The binder covered a helical face, a neighbouring strand and nearby loops on an Arm DNA-binding domain-containing protein from Campylobacter. It was a nanobody, with binding loops CDR1, CDR2 and CDR3, numbered here sequentially rather than by an antibody scheme.

Target: MASFANDLALKKFTLKNKNREWVKDDGVKFLYVLAYKTQKETTKTFYFKYQESDEKRTTKQIRLGKYPSITLAEARAKALELERLRDRGEDLQLATAK

Starting nanobody: QVQLQESGGGLVQAGGSLTLSCAVSGLTFSLYAMGWFRQAPGKEREFVAAINDGNGRTYYTDSVKGRFTISRDNAKNTVFLQMNSLKPEDTAVYYCAADLLRLSSSKLREERFLYWGQGTQVTVSS

Folding the sequences together gives this model.
Amino acid sequence: MASFANDLALKKFTLKNKNREWVKDDGVKFLYVLAYKTQKETTKTFYFKYQESDEKRTTKQIRLGKYPSITLAEARAKALELERLRDRGEDLQLATAK
Amino acid sequence: QVQLQESGGGLVQAGGSLTLSCAVSGLTFSLYAMGWFRQAPGKEREFVAAINDGNGRTYYTDSVKGRFTISRDNAKNTVFLQMNSLKPEDTAVYYCAADLLRLSSSKLREERFLYWGQGTQVTVSS
Repeated sequence: MASFANDLALKKFTLKNKNREWVKDDGVKFLYVLAYKTQKETTKTFYFKYQESDEKRTTKQIRLGKYPSITLAEARAKALELERLRDRGEDLQLATAK
Repeated sequence: QVQLQESGGGLVQAGGSLTLSCAVSGLTFSLYAMGWFRQAPGKEREFVAAINDGNGRTYYTDSVKGRFTISRDNAKNTVFLQMNSLKPEDTAVYYCAADLLRLSSSKLREERFLYWGQGTQVTVSS
């Protein structure tokens, strides 16, 4: 899986021979970028991706926002927040009031 | 644990005002966009107002623009909804919600929000 270490690497990242690709952040566990090729450019959207500790080991993802409207530093802060909540045993699935 | 607690609901006459508050605990509040949704009896829950983290930008559904104001106090972990010129159609249960997604429009769907309060009843009499 492709990865990036810093903002410069993320900014320069482009797709080769693919229309979409997951790219892992080297700095924060569970932080990923979905790179997607449009007609004009590659869009980059931050996600927090993790596996449930259930019997299916289901992969879950939470969208954090589009780069660069949300910066790498902001995305890392949000991913660390989610990691802390998950480590405390918080259920990251939506609690929906009806 | 994570809690969102709404307060300030009640019965008010048309043309009156109310301020709703939502106290948040168990989260790093400044990282979250905050929103208000409402649900009238027999209707789907609908977006009312939201305020971003970071840039503090606000969003409103058309029916409340000019009458409602959302604000936040990060030092008190609280989001507010000032409701002026209330109408009977504003009668609903109002819900506070939190999400890490940076908001970019007022077309917000409830499934994006991670945490929800239990709601507070607002009743506007004619």

All structures and effects on binding were computed rather than measured. Each mutant was built from, and compared with, the best sequence so far, called the working design.

## Mutant 1: R102K

Arg102 in CDR3 formed a salt bridge with the target's Glu74. The predicted verdict on R102K was unfavorable. Lysine kept the bridge, suggesting that arginine's broader hydrogen-bonding group mattered as well as its charge.

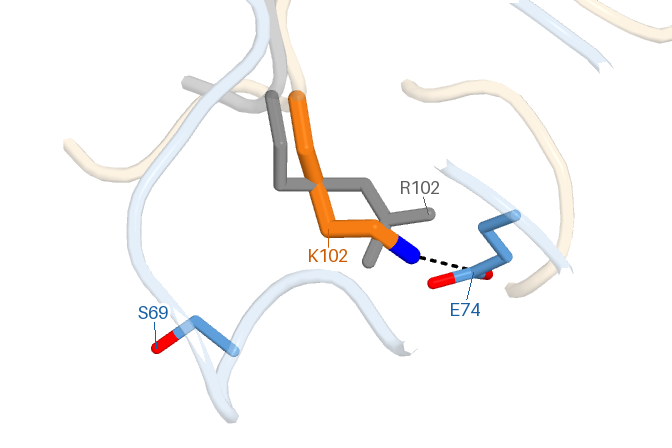
R102K near target Ser69 and Glu74, with the old side chain gray, the new one orange and target residues blue. Here and below, any dashes link polar atoms that lie close in one sampled model; the text goes by what most predictions agree on, which may be fewer bonds.

## Mutant 2: Y115D

Tyr115 in CDR3 packed against the target's Leu85. Y115D was classed as reducing predicted affinity. The binder shifted, and aspartate lay near the target's Glu90, apparently trading a hydrophobic contact for charge repulsion.

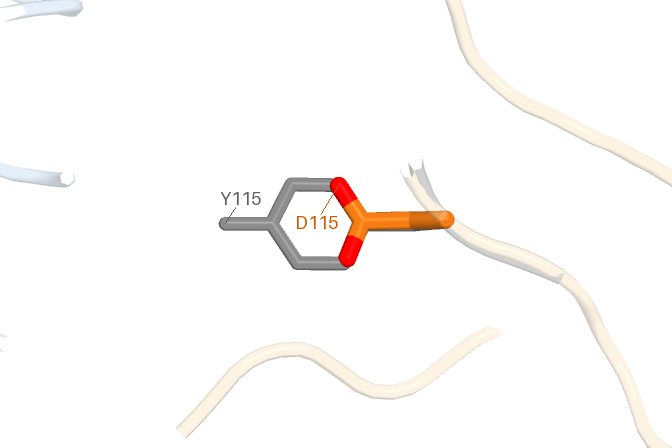
Y115D, with the old binder overlaid on the new pose.

## Mutant 3: L31R

Leu31 in CDR1 rested on the target's Ala77 and Glu81, its backbone hydrogen-bonded to target Lys78. L31R made for a far worse predicted binder. No reliable pose emerged; a long, charged side chain probably fitted poorly against the helix.

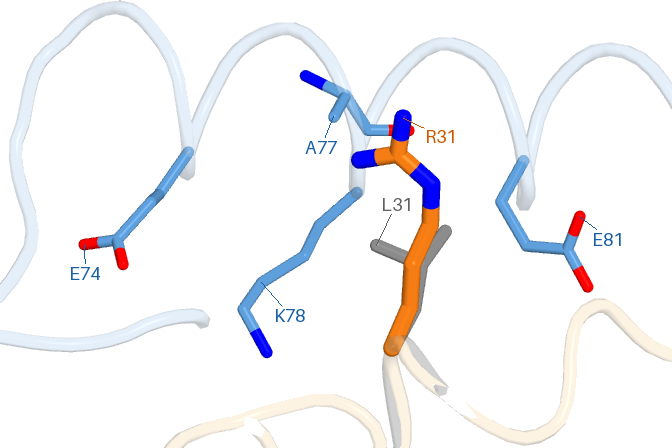
L31R overlaid on the earlier pose, beside target Glu74, Ala77, Lys78 and Glu81.

## Mutant 4: L31D

L31D put a short acid in place of the same helix-packing leucine. Predicted affinity fell sharply. The pose was again uncertain, plausibly because aspartate removed hydrophobic surface and brought negative charge toward the target's Glu81.

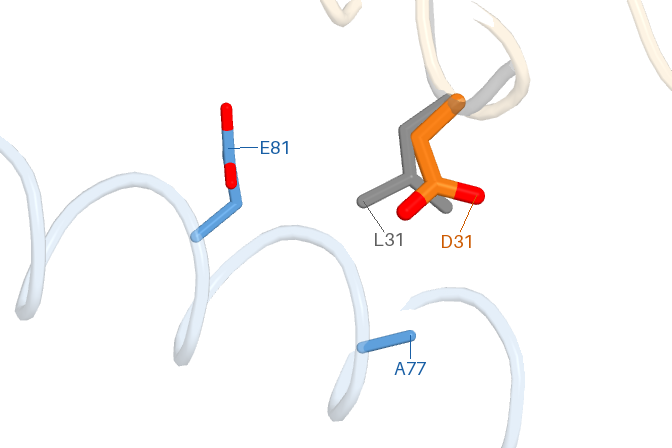
L31D overlaid on the earlier pose, beside target Ala77 and Glu81.

## Mutant 5: L31S

L31S offered a small, uncharged residue where leucine had met the target's Ala77 and Glu81. Once it was introduced, modelled binding became much weaker. With no dependable pose even for serine, lost hydrophobic packing seemed the common cause at this position.

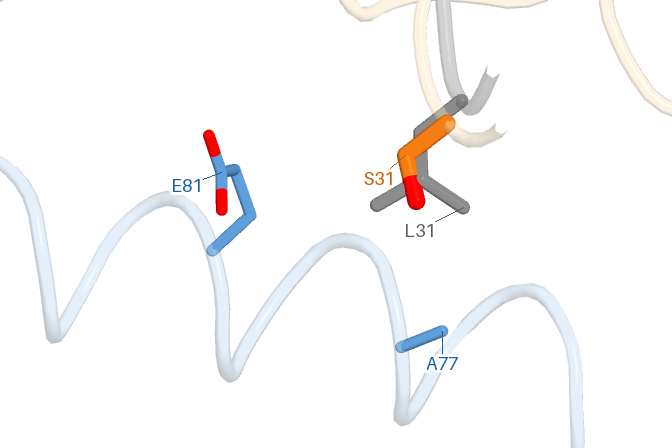
L31S beside target Ala77 and Glu81.

## Mutant 6: L101Y

Leu101 in CDR3 lay against Arg63 and Leu64 of the target's strand. The computed verdict on L101Y was favorable. Tyrosine kept both contacts and reached target Gly65, while the binder's Arg102 gained a backbone-to-backbone hydrogen bond with target Leu64. The flat ring probably seated the loop better along the strand. This mutant became the working design.

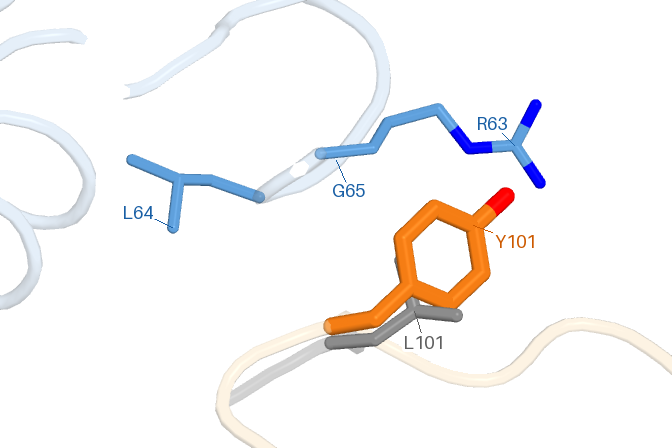
L101Y beside target Arg63, Leu64 and Gly65.

## Mutant 7: R112E

Arg112 in CDR3 sat near another positive charge, the target's Arg63. R112E was classed as enhancing predicted affinity. Glutamate made no persistent contact, and the binder's Trp116 left target Thr96, so relief of repulsion was the likeliest explanation. The change was carried forward.

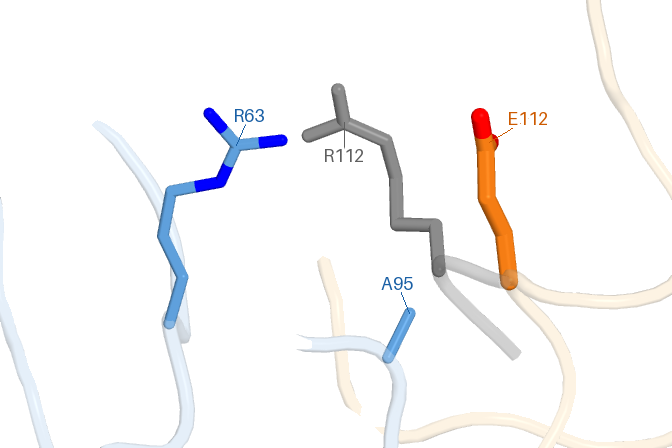
R112E with target Arg63 and Ala95.

## Mutant 8: L31F+R102Y

L31F+R102Y replaced the helix-packing Leu31 and Arg102, which bonded to the target's Leu64, Ser69 and Glu74. The pair made for a far worse predicted binder. No trustworthy pose remained. The ring at 31 may have been too bulky, and tyrosine could not form a salt bridge, but their effects were inseparable.

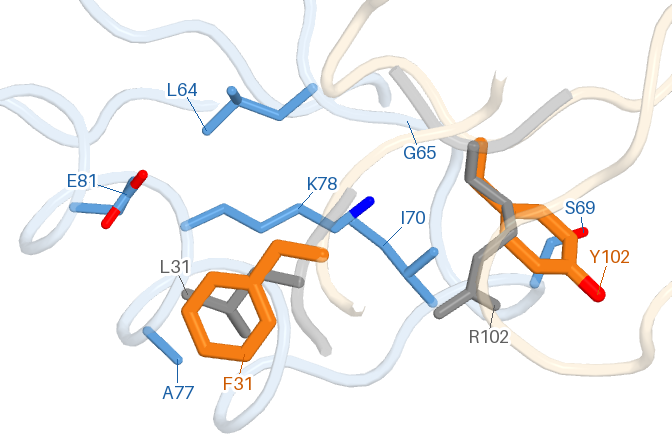
L31F+R102Y with target Leu64, Ser69, Ala77, Lys78 and Glu81.

## Mutant 9: G26E+L100P

G26E+L100P altered Gly26 in CDR1, backbone-bonded to the target's Arg88, and Leu100 in CDR3, which packed on target Lys78, Glu81 and Leu82. Predicted affinity stayed about level. Glu26 added a salt bridge to Arg88; Pro100 kept a backbone bond to Lys78 and packed on target Leu64 and Leu82. The binder's Glu112 also paired with target Arg63. Gains and losses may have cancelled, and neither change was kept.

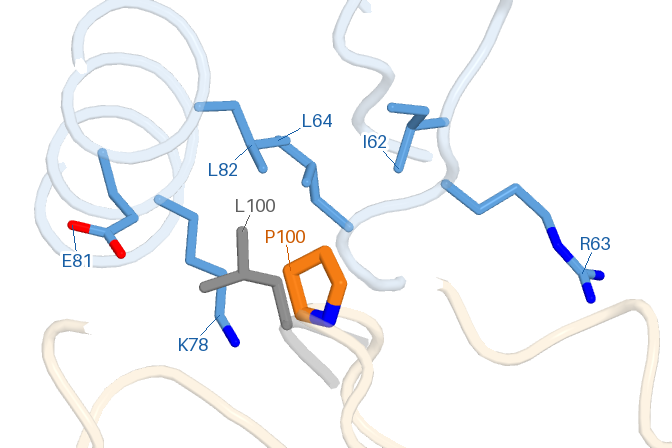
L100P amid target Ile62, Arg63, Leu64, Lys78, Glu81 and Leu82.

## Mutant 10: R102F

R102F replaced the arginine that bridged to the target's Glu74 and hydrogen-bonded to the backbone of target Ser69. Modelled binding became weaker. Phenylalanine retained the backbone bond to target Leu64 and leaned on Ser69, but apparently could not make up for arginine's polar interactions.

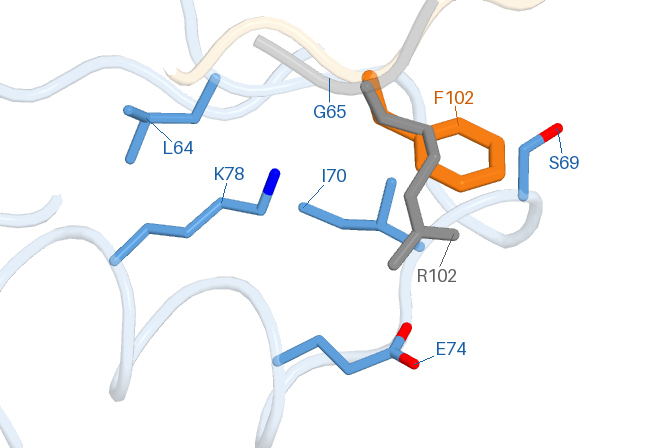
R102F among target Leu64, Gly65, Ser69, Ile70, Glu74 and Lys78.

## Mutant 11: G26E+L114Y

G26E+L114Y changed Gly26, bonded to the target's Arg88, and Leu114 in CDR3, which only grazed target Leu92. The predicted verdict was neutral. Glu26 exchanged the backbone bond for a salt bridge. Tyr114 hydrogen-bonded to the target backbone at Asp91 and Gln93 and packed along Leu92 to Leu94. These contacts did not explain the flat result, and the mutant was set aside.

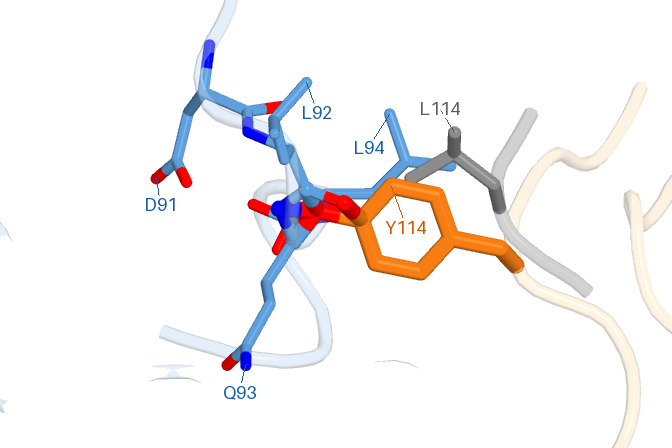
L114Y beside target Asp91, Leu92, Gln93 and Leu94.

## Mutant 12: L27I

Leu27 in CDR1 packed against the target's Leu85. L27I was classed as neutral for predicted affinity. Isoleucine merely brushed target Glu81, suggesting that the original contact contributed little. Leucine stayed.

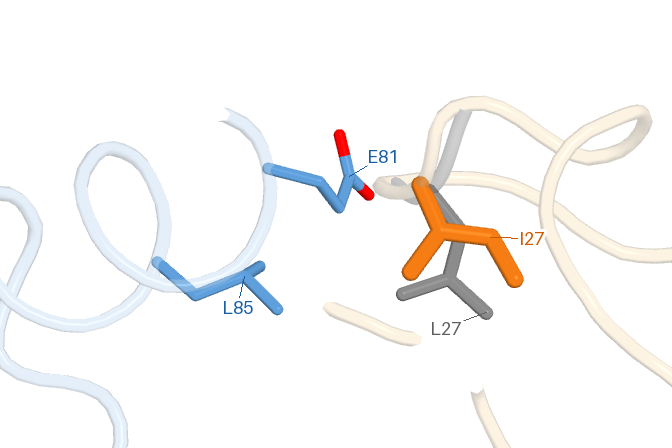
L27I with target Glu81 and Leu85.

## Mutant 13: L31N+G54E

L31N+G54E replaced Leu31, on the target helix, and Gly54 in CDR2, which had no lasting contact. This made for a far worse predicted binder. The pose could not be established. Losing leucine could have sufficed, given the earlier mutants, so glutamate's role remained unknown.

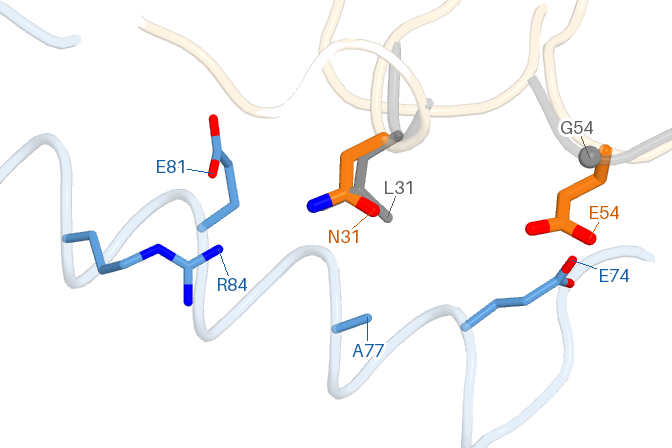
L31N+G54E overlaid on the earlier pose, with target Glu74, Ala77, Glu81 and Arg84.

## Mutant 14: D99W+L114Y

D99W+L114Y changed two CDR3 residues: Asp99, with no stable target contact, and Leu114, at the edge of target Leu92. Predicted affinity rose. Trp99 packed on the target's Ile62, Leu82 and Ala95; Tyr114 packed on target Leu94 and Ala95 and hydrogen-bonded to the backbone of Asp91. Covering this hydrophobic patch probably helped. The neutral G26E+L114Y result pointed toward tryptophan, but D99W was never tried alone. Both changes entered the working design.

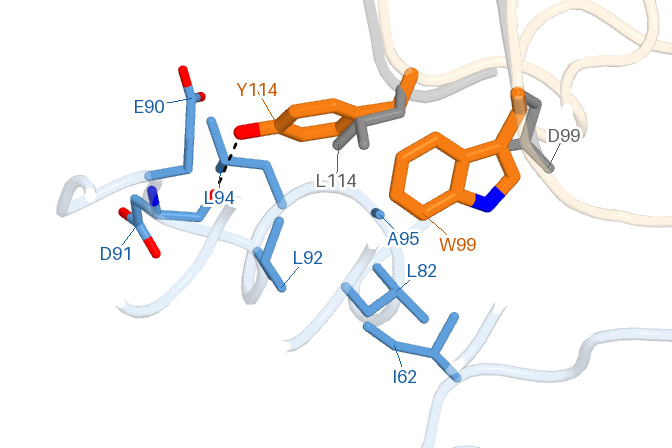
D99W+L114Y with target Ile62, Leu82, Asp91, Leu94 and Ala95.

## Mutant 15: R102W+Y114W

R102W+Y114W replaced Arg102, paired with the target's Glu74, and Tyr114, bonded to target Asp91. Modelled binding became much weaker. The binder moved: Trp102 had no sustained contact, Trp114 packed only on target Ala95, and Trp99 lost target Ile62 and Ala95. Removing arginine was a likely contributor, although neither change was isolated.

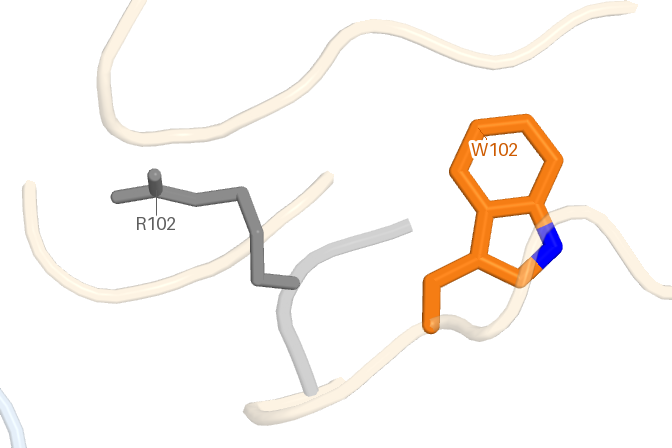
R102W, with the old binder overlaid on the new pose.

## Mutant 16: G54W

Gly54 in CDR2 lightly touched the target's Glu74. The computed verdict on G54W was strongly unfavorable. Tryptophan found no stable partner, the pose shifted, and the binder's Trp99 again lost target Ile62 and Ala95. The loop probably needed glycine's small size or flexibility.

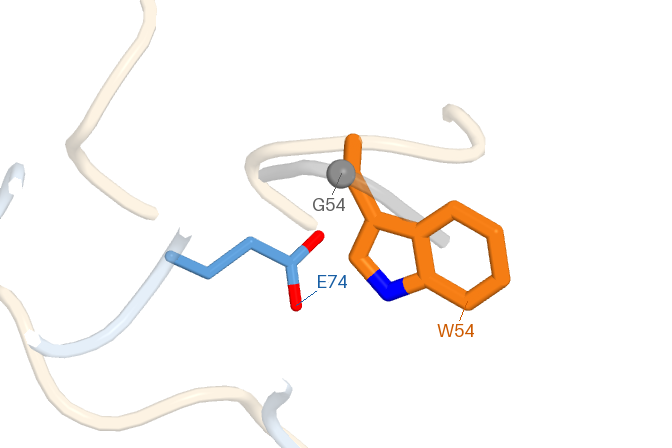
G54W near target Glu74.

## Mutant 17: G26I

Gly26 hydrogen-bonded through its backbone to the target's Arg88. G26I was classed as leaving predicted affinity about unchanged. The backbone bonded to target Arg84 instead, suggesting that side-chain identity mattered little here. Glycine stayed.

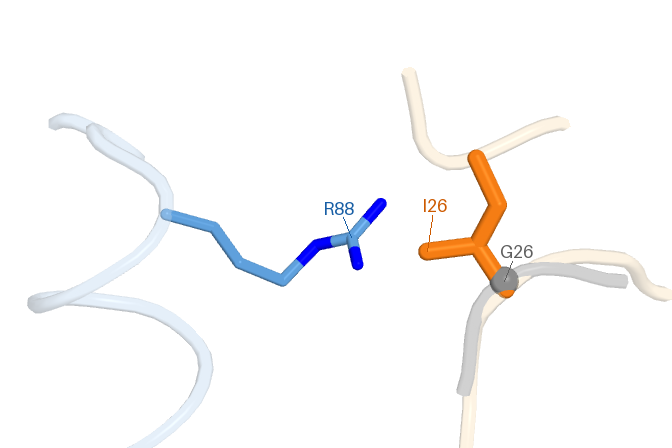
G26I near target Arg88.

## The final design

The best design carried D99W+L101Y+R112E+L114Y, all in CDR3. It was predicted to bind far better than the starting nanobody, with a confidently modelled interface.

Final nanobody: QVQLQESGGGLVQAGGSLTLSCAVSGLTFSLYAMGWFRQAPGKEREFVAAINDGNGRTYYTDSVKGRFTISRDNAKNTVFLQMNSLKPEDTAVYYCAAWLYRLSSSKLREEEFYYWGQGTQVTVSS

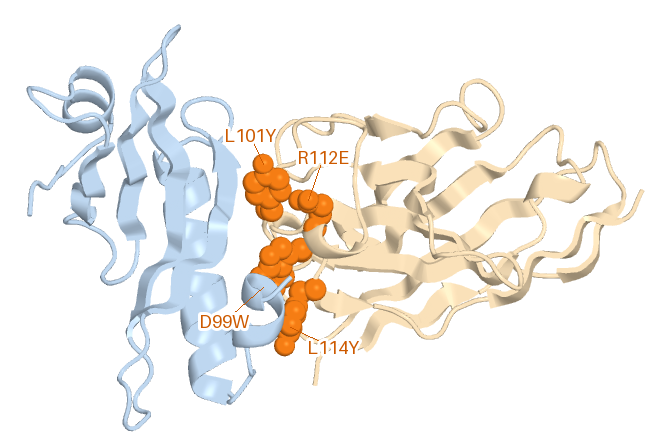
The final complex, with the target pale blue, the binder pale orange and the changed side chains as orange spheres.

## What the target wanted

On the target helix, the predictions favored leucine at binder position 31, against Ala77 and Glu81, and arginine at 102, reaching Glu74. The binder's Thr28 and Tyr32 hydrogen-bonded to target Glu81 and its Asp53 paired with target Lys78, although these were never varied.

Elsewhere they favored aromatic side chains: Tyr101 along the target strand, Tyr115 on target Leu85, and Trp99 with Tyr114 over the target's Ile62, Leu82, Leu94 and Ala95. Glutamate suited binder position 112 better than arginine, near target Arg63. Binder positions 26, 27 and 100 appeared to tolerate the changes tried.

The predictions argued against polar or charged residues at binder position 31, replacing Arg102 even with lysine, an acid at 115, and a bulky residue in place of Gly54.